Fitting an antibody to a Clostridium DUF2922 protein

The surface this antibody Fv covers is a helical face, bordered by loops and a short piece of strand, on a DUF2922 domain-containing protein from Clostridium. All structures and binding outcomes here are computed, and none is an experimental measurement.

Target: MSKTLKLKFSNASGKNVSINIPNISDAVTSDQVKLLTSDIISKAIFTSQGGSLKKVISADLVENKTTNLLQ

Starting antibody: VH: EVQLVQSGAEVKKPGSSVKVSCKASGGTFKKFAISWVRQAPGQGLEWMGGIITLVGFKNYAQKFQGRVTITADESTSTAYMELSSLRSEDTAVYYCARDELGDDDSPPSWGQGTLVTVSS VL: NFMLTQPHSVSESPGKTVTISCTRSSGGKIGKGIYWYQQRPGSAPTTVIYRADKRPSGVPDRFSGSIDSSSNSASLTISGLKTEDEADYYCQSYGGSGFDIVFGGGTKLTVL

A model of the two together, with the target as the first chain:
């Protein structure tokens, strides 16, 4: 079973930018996420229209459930 | 100082598969972002895909989706790239390259390359 | 998706300065996630510039990197050109999502 790591950053313009990383193991730890988000900022891996990413706002591990109500 | 040592050259027939290994020494393998890059004779560098070992995230270039599989074995500090359904245009030198997460003072490093020749 | 465009070839005399450009097409601005690799014939690439302007230990200080936001391009500059600098040079960028990597087409530097 895999989940999505949803990351939210603020950019140089003060706007929030969300980045989704799919297929993340349930075994991912808070320390690993902190290392990843720090590296995303320092190496400028992701771009935004409002400038470079400056600060991590949140990091959530999300699982979606879909139920077919029509059979 | 991270060194990447790749498996030896291979000669393959069309329709078969090849699996190239990339063994790392030095650094912290768990923190690696490892890319696989190929270069056909006389051509430029072409990114095939990569793996971020810290979180097990894999990403493949669209051109290779469905034919390439990238894996990593933390216990041996070895990454692998397997390319299936080989054709003559897959003849190339295959490189692994790594960047290390959380280390802003380390440049990327490259393996020595693995020549894969696909011929009938 | 975007492309990184490099001149196919450049040439210059020993002792002079050469600049190799790497221009991002559409879809976003070039940033500090730019890398430059040197490749001599028969050899693996080696890193000469990382994160736009940083130089690895052992790379001569005559190699430098820069970003020009107005032209959406990165540049590799080699001053005091030596015959040993003759090689292919590639720029690389992250794709702005999904940790994808894009390479420029490469530039053949000839030192005459």
């Amino acid at each position: 079973m895999s989940k999505t790591l949803k990351l939210k950053f603020s950019n140089a313009s003060g706007k929030n930018v969300s980045i989704n990383i799919p297929n993340i193991s349930d075994a991912v730890t808070s320390d690993q996420v902190k290392l990843l988000t720090s590296d995303i900022i320092s190496k400028a891996i992701f771009t935004s229209q409002g400038g470079s990413l400056k600060k991590v706002i949140s990091a959530d591990l999300v699982e979606n459930k879909t139920t077919n109500l029509l059979q | 100082e991270v060194q990447l040592v790749q498996s030896g050259a291979e000669v393959k027939k069309p329709g078969s598969s090849v699996k190239v290994s990339c063994k790392a020494s030095g650094g912290t393998f768990k923190k690696f972002a490892i890319s696989w890059v190929r270069q056909a004779p006389g051509q430029g560098l072409e990114w095939m895909g990569g793996i971020i070992t810290l979180v097990g995230f894999k990403n493949y270039a669209q051109k290779f989706q469905g034919r390439v599989t990238i894996t990593a074995d933390e216990s041996t500090s070895t990454a692998y790239m397997e390319l299936s359904s080989l054709r003559s245009e897959d003849t190339a030198v295959y490189y692994c390259a790594r960047d290390e997460l959380g280390d802003d003072d380390s440049p990327p490093s490259w393996g020595q390359g693995t020549l894969v020749t696909v011929s009938s | 998706n975007f492309m990184l465009t490099q001149p196919h070839s450049v040439s210059e005399s020993p002792g002079k300065t050469v600049t190799i450009s790497c221009t991002r097409s559409s879809g976003g601005k070039i940033g500090k996630g730019i890398y430059w690799y040197q490749q001599r014939p028969g050899s693996a690439p080696t890193t000469v510039i990382y994160r736009a302007d940083k130089r690895p230990s052992g790379v001569p200080d005559r190699f430098s990197g820069s970003i020009d936001s107005s032209s959406n391009s990165a540049s590799l500059t080699i001053s005091g050109l030596k015959t040993e600098d003759e090689a292919d040079y590639y720029c690389q960028s992250y794709g702005g999502s999904g940790f994808d990597i894009v390479f420029g087409g490469g530039t053949k530097l000839t030192v005459l």

Antibody residues are labelled heavy or light and numbered sequentially along each chain. Each candidate modifies the running best, initially the starting antibody.

Problem: Should heavy L54Y bind worse than the running best?

Solution: No, it is predicted to bind about the same, and is not kept. In CDR-H2, leucine rests against target Q32 and L35. Tyrosine also reaches target L36 and makes a backbone hydrogen bond to Q32. The loss of heavy D99's salt bridge with target K43 and heavy D104's hydrogen bond to target S42 may offset those gains.

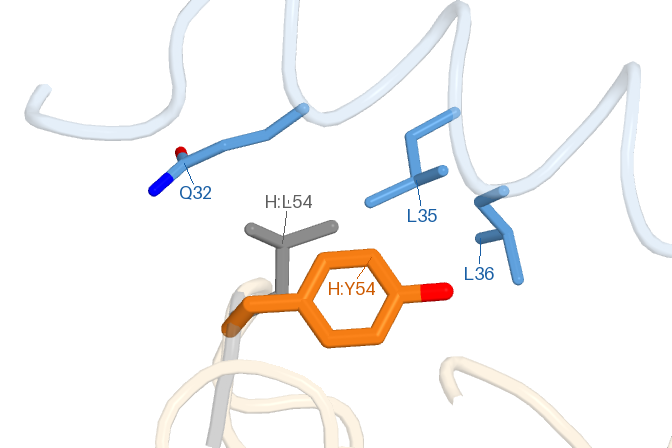
Heavy L54Y beside target Q32, L35 and L36, with the old side chain gray, the new one orange and target residues blue. Here and below, any dashes link polar atoms that lie close in one sampled model; the discussion ignores those that don't recur across predictions.

Problem: How does heavy L54N + light F99V rate?

Solution: Very harmful, most likely, with no reliable pose predicted. Heavy L54 lay against the helix, while light F99 in CDR-L3 covered target I21, I40, I45 and F46. Either swap could remove needed hydrophobic packing.

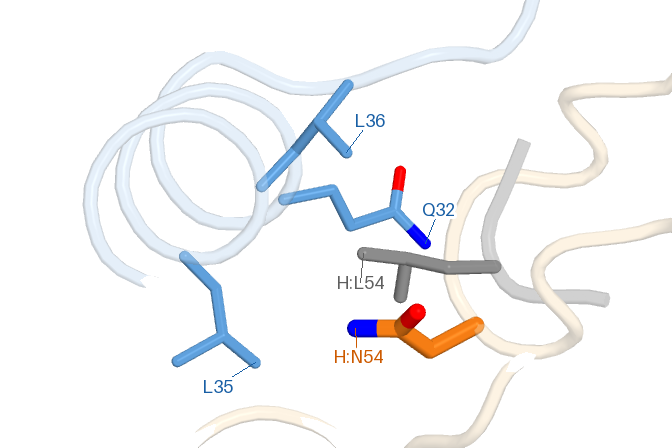
Heavy L54N with target Q32, L35 and L36.

Problem: How does heavy V55L + light Y94L change binding?

Solution: It sharply erodes predicted binding. Heavy V55 touched target I24 and light Y94 touched target I45, but this candidate cannot be placed with confidence. Both replacements are hydrophobic, so shape may matter at one or both sites.

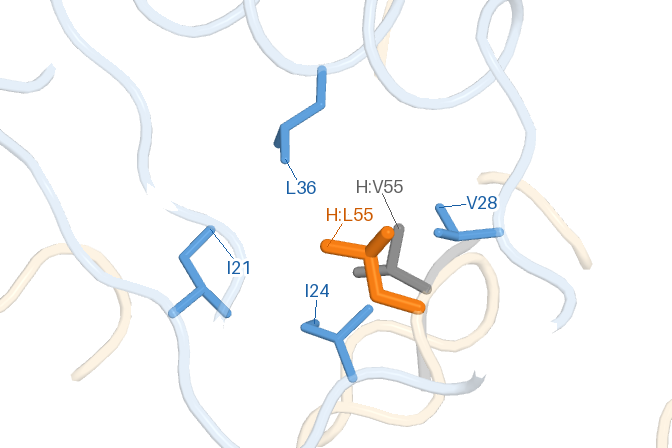
Heavy V55L with target I21, I24, V28 and L36.

Problem: Should heavy L101I be avoided?

Solution: No, it greatly boosts predicted binding and becomes the running best. This CDR-H3 residue keeps its contact with target D39 and adds L35, while heavy L54 now reaches target L36. Isoleucine branches closer to the backbone than leucine, which may seat it better against the helix.

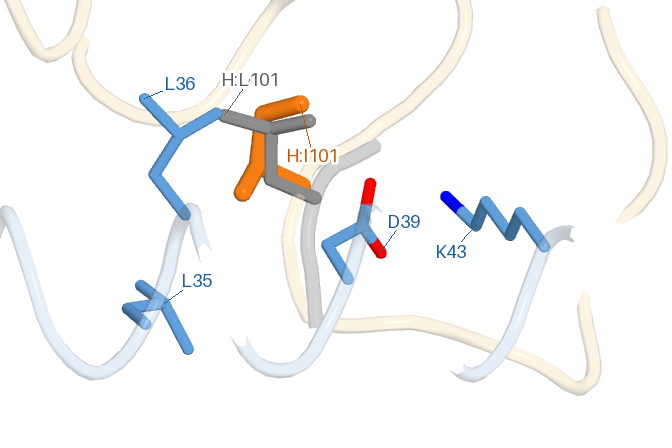
Heavy L101I with target L35, L36, D39 and K43.

Problem: Would heavy K30D be a step backward?

Solution: No, the prediction is more like standing still, and the swap is not kept. The CDR-H1 lysine only grazed target Q32 and aspartate makes no lasting contact, so charge here seems to matter little.

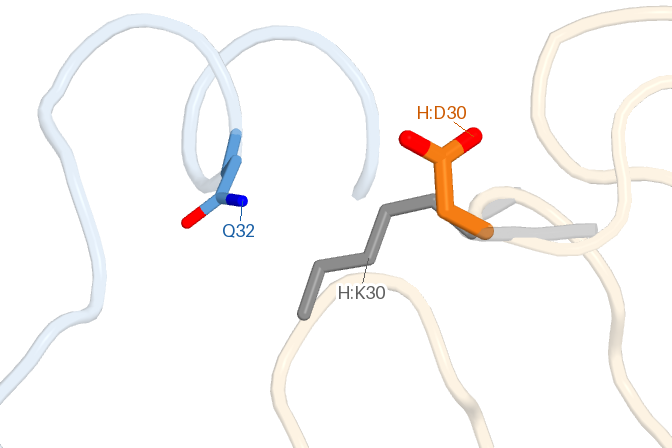
Heavy K30D with target Q32.

Problem: Should heavy V55N + heavy D99Y bind worse than the running best?

Solution: Yes, it is predicted to be far worse, with no dependable pose. Asparagine puts a polar group where valine met hydrophobic target I24, V28 and L36, and tyrosine removes the charge that paired with target K43. Either could be responsible.

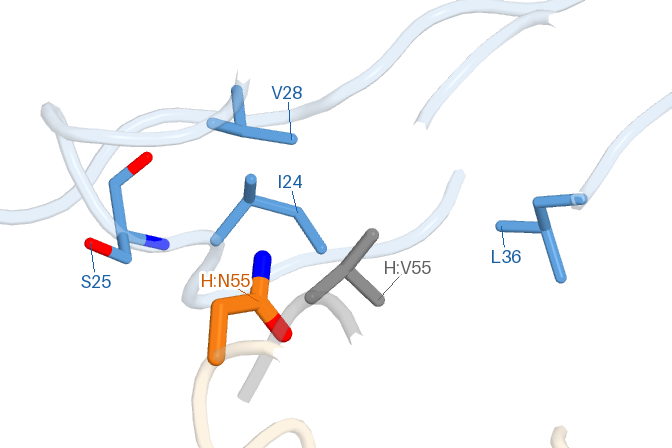
Heavy V55N, laid onto the earlier design's pose, with target I24, S25, V28 and L36.

Problem: How does light F99S rate?

Solution: Very harmful, by prediction, and the pose becomes uncertain. Small, polar serine probably cannot replace a ring that spans the hydrophobic patch of target I21, I40, I45 and F46.

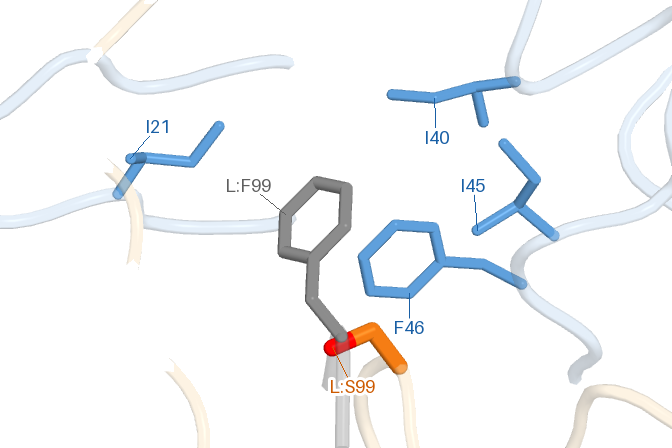
Light F99S with target I21, I40, I45 and F46.

Problem: What does light Y35D + light R51S do to binding?

Solution: It erodes predicted binding. Light Y35 brushed target K43, and light R51 hydrogen-bonded to the backbone of target S42. Neither shorter replacement holds a contact. The lost bond is a plausible cause, though the swaps are not tested separately.

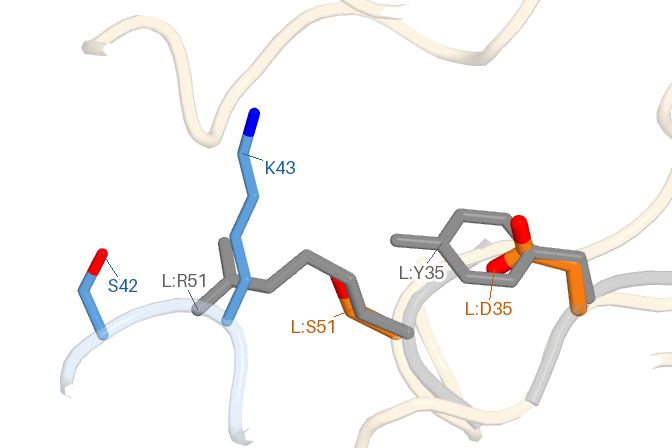
Light Y35D + light R51S with target S42 and K43.

Problem: Should heavy D103L be avoided?

Solution: Yes, predicted binding drops. This CDR-H3 position trades a backbone hydrogen bond to target K43 for packing against target L35. The pose shifts, heavy K31 and heavy I101 lose that same leucine, and heavy D99 loses its salt bridge. The new contacts apparently do not repay these losses.

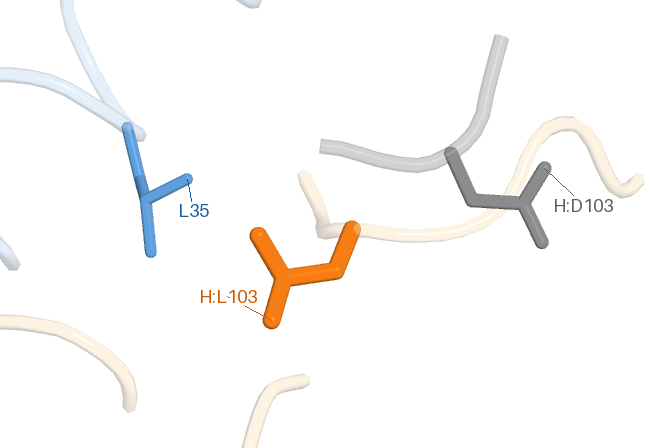
Heavy D103L with target L35.

Problem: Would heavy V55I + heavy I101F be a step backward?

Solution: No, predicted binding roughly stands still, and the running best stays. In a shifted pose, heavy I55 gains target I21 and Q32 but loses I24. Heavy F101 leaves target L35 and D39 for L36, I45 and F46. The new packing may balance the loss of polar bonds from heavy D99 and heavy D103 to target K43.

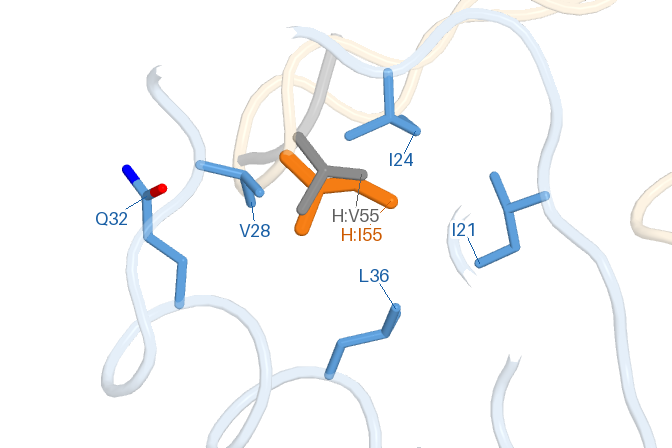
Heavy V55I with target I21, I24, V28, Q32 and L36.

Problem: Should heavy D103E + light S97V bind worse than the running best?

Solution: Yes, weaker binding is expected. Glutamate keeps the charge but loses the backbone hydrogen bond to target K43, merely skimming it and target D39. The light swap gives up a faint touch on target F46. The bond may be the larger loss, but neither effect is isolated.

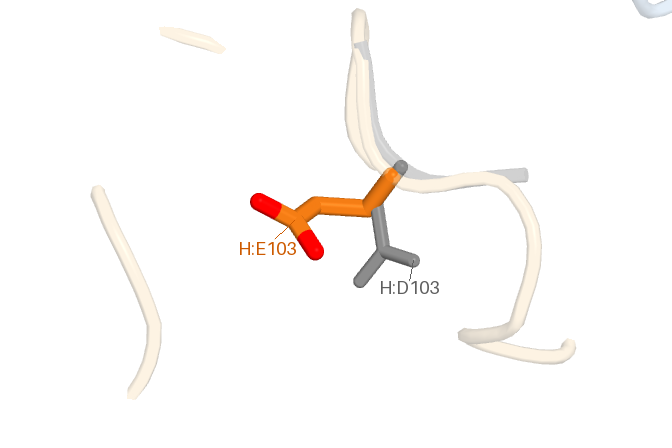
Heavy D103E, with no target residue close enough to draw.

Problem: How does heavy L54I + heavy I101L rate?

Solution: Harmful, in the prediction. Heavy I54 gains a backbone hydrogen bond to target Q32 but loses L36, and heavy L101 lets go of target L35. Undoing the earlier helpful swap probably contributes.

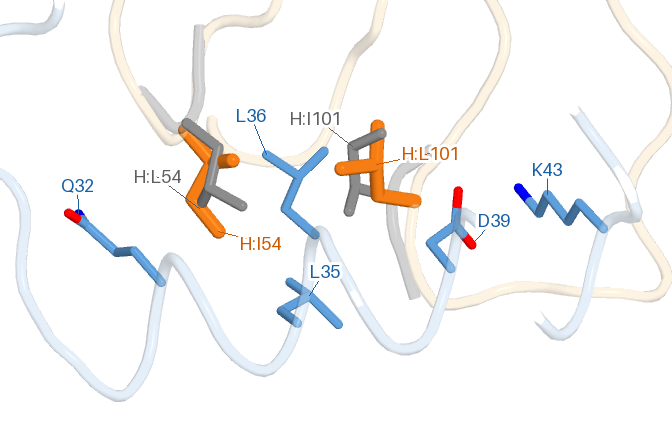
Heavy L54I + heavy I101L with target Q32, L35, L36, D39 and K43.

Problem: How does light F99V alone change binding?

Solution: It severely erodes predicted binding, leaving no trustworthy pose. Valine is hydrophobic but probably too short to bridge target I21, I40, I45 and F46. This swap alone could account for its earlier result alongside heavy L54N.

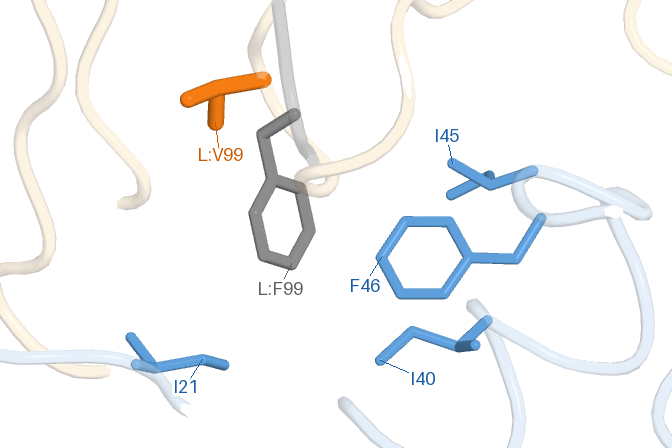
Light F99V with target I21, I40, I45 and F46.

Problem: Should heavy V55I + light G96R be avoided?

Solution: No, it boosts predicted binding, and both swaps join heavy L101I in the running best. Heavy I55 keeps target I24, V28 and L36, adds I21, and forms a backbone-to-backbone hydrogen bond with target S25. Light F99 gains target L36, while heavy L54 loses target L35 and L36. Light R96 gives up glycine's backbone bond with target T47 and holds no contact. Isoleucine's fuller hydrophobic fit is a tempting explanation, but the credit belongs to the pair.

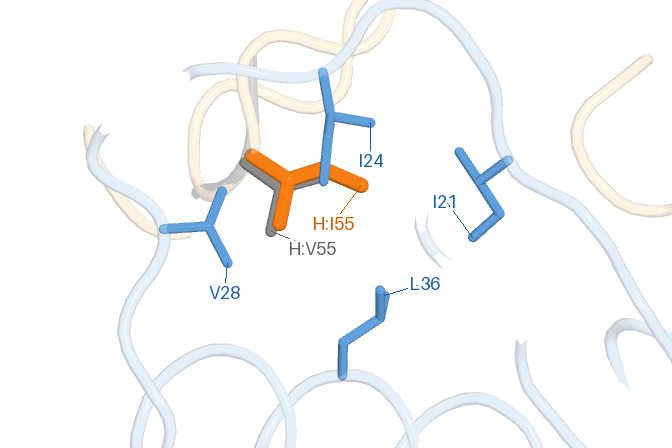
Heavy V55I with target I21, I24, V28 and L36.

Problem: Would heavy G102M be a step backward?

Solution: Yes, predicted binding worsens greatly. Methionine keeps the backbone hydrogen bond to target D39 and adds packing against L35 and L36. However, heavy K31 loses target L35 and heavy I55 loses target I21 and L36. Despite new backbone bonds elsewhere, the added bulk seems to displace useful packing.

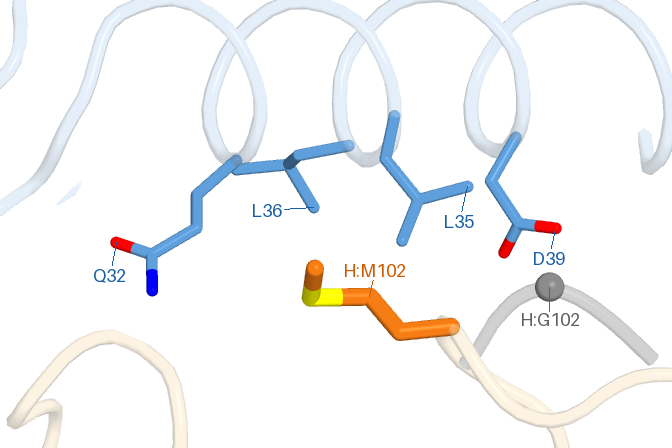
Heavy G102M, with the old binder laid onto the new pose, beside target Q32, L35, L36 and D39.

Problem: Should light F99M bind worse than the running best?

Solution: Yes, it is expected to bind worse. Phenylalanine reached target I21, L36, I40, I45 and F46, whereas methionine retains only I21. A flexible chain seems only a partial substitute for the broad ring.

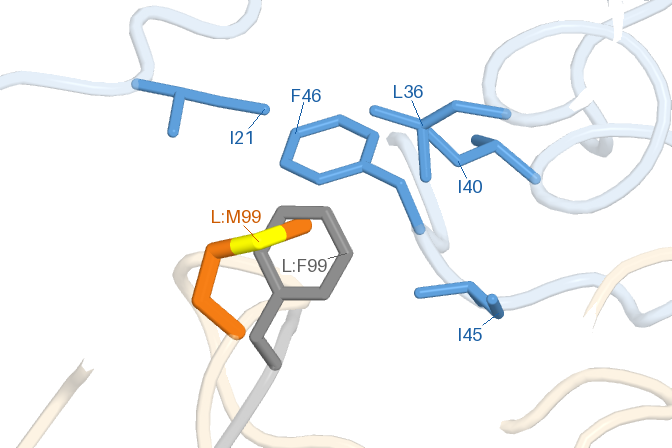
Light F99M with target I21, L36, I40, I45 and F46.

Problem: How does light F99P rate?

Solution: Very harmful, as modelled. Proline has no stable hold on the hydrophobic patch and may also distort the loop. The losses spread, with heavy I55 releasing target S25 and V28, and heavy F57 releasing target P22.

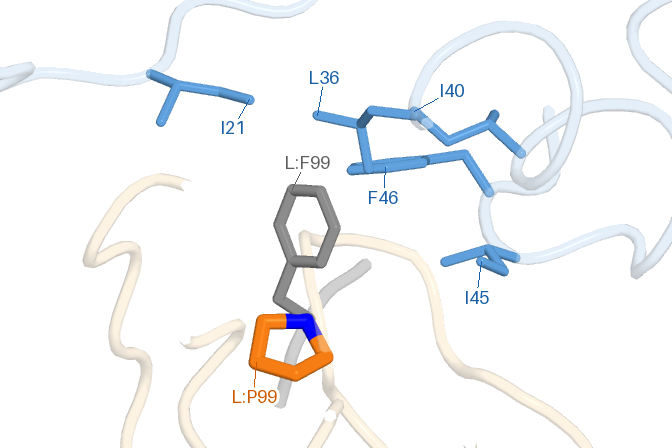
Light F99P with target I21, L36, I40, I45 and F46.

Problem: What does heavy G102W do to binding?

Solution: It sharply erodes predicted binding, and no convincing pose emerges. Glycine's backbone hydrogen-bonded to target D39, and so close to the helix there is probably little room for tryptophan.

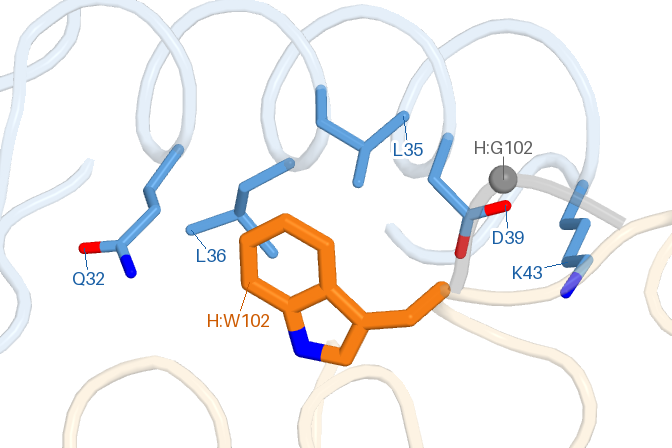
Heavy G102W, laid onto the earlier design's pose, with target Q32, L35, L36, D39 and K43.

The overall best is heavy V55I + heavy L101I + light G96R. It is predicted to bind far better than the start, with a confidently modelled interface.

Final antibody: VH: EVQLVQSGAEVKKPGSSVKVSCKASGGTFKKFAISWVRQAPGQGLEWMGGIITLIGFKNYAQKFQGRVTITADESTSTAYMELSSLRSEDTAVYYCARDEIGDDDSPPSWGQGTLVTVSS VL: NFMLTQPHSVSESPGKTVTISCTRSSGGKIGKGIYWYQQRPGSAPTTVIYRADKRPSGVPDRFSGSIDSSSNSASLTISGLKTEDEADYYCQSYGRSGFDIVFGGGTKLTVL

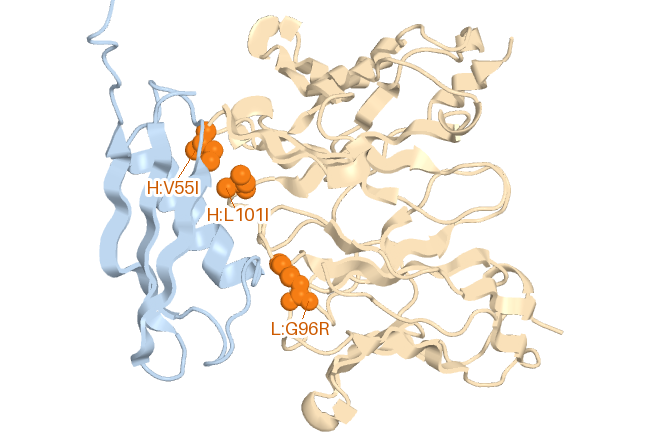
The whole final complex, with the target pale blue, the binder pale orange and side chains that differ from the start as orange spheres.

For this target, the predictions favor closely fitted hydrophobic side chains. That means phenylalanine at light 99 over target I21, L36, I40, I45 and F46, and isoleucine at heavy 101 against target L35, L36 and D39. Isoleucine at heavy 55 fits target I21, I24, V28 and L36, though its gain appears only together with light G96R. The rings of heavy F57 and light Y94 add further packing.

Around target D39, S42 and K43, the predictions favor keeping the polar contacts of light R51 and CDR-H3, including aspartate at heavy 103 and glycine at heavy 102, although heavy D99's salt bridge can be lost without a net cost when other contacts form. The clearest things to avoid are giving up the ring at light 99 and adding bulk at heavy 102, even when that bulk makes new contacts.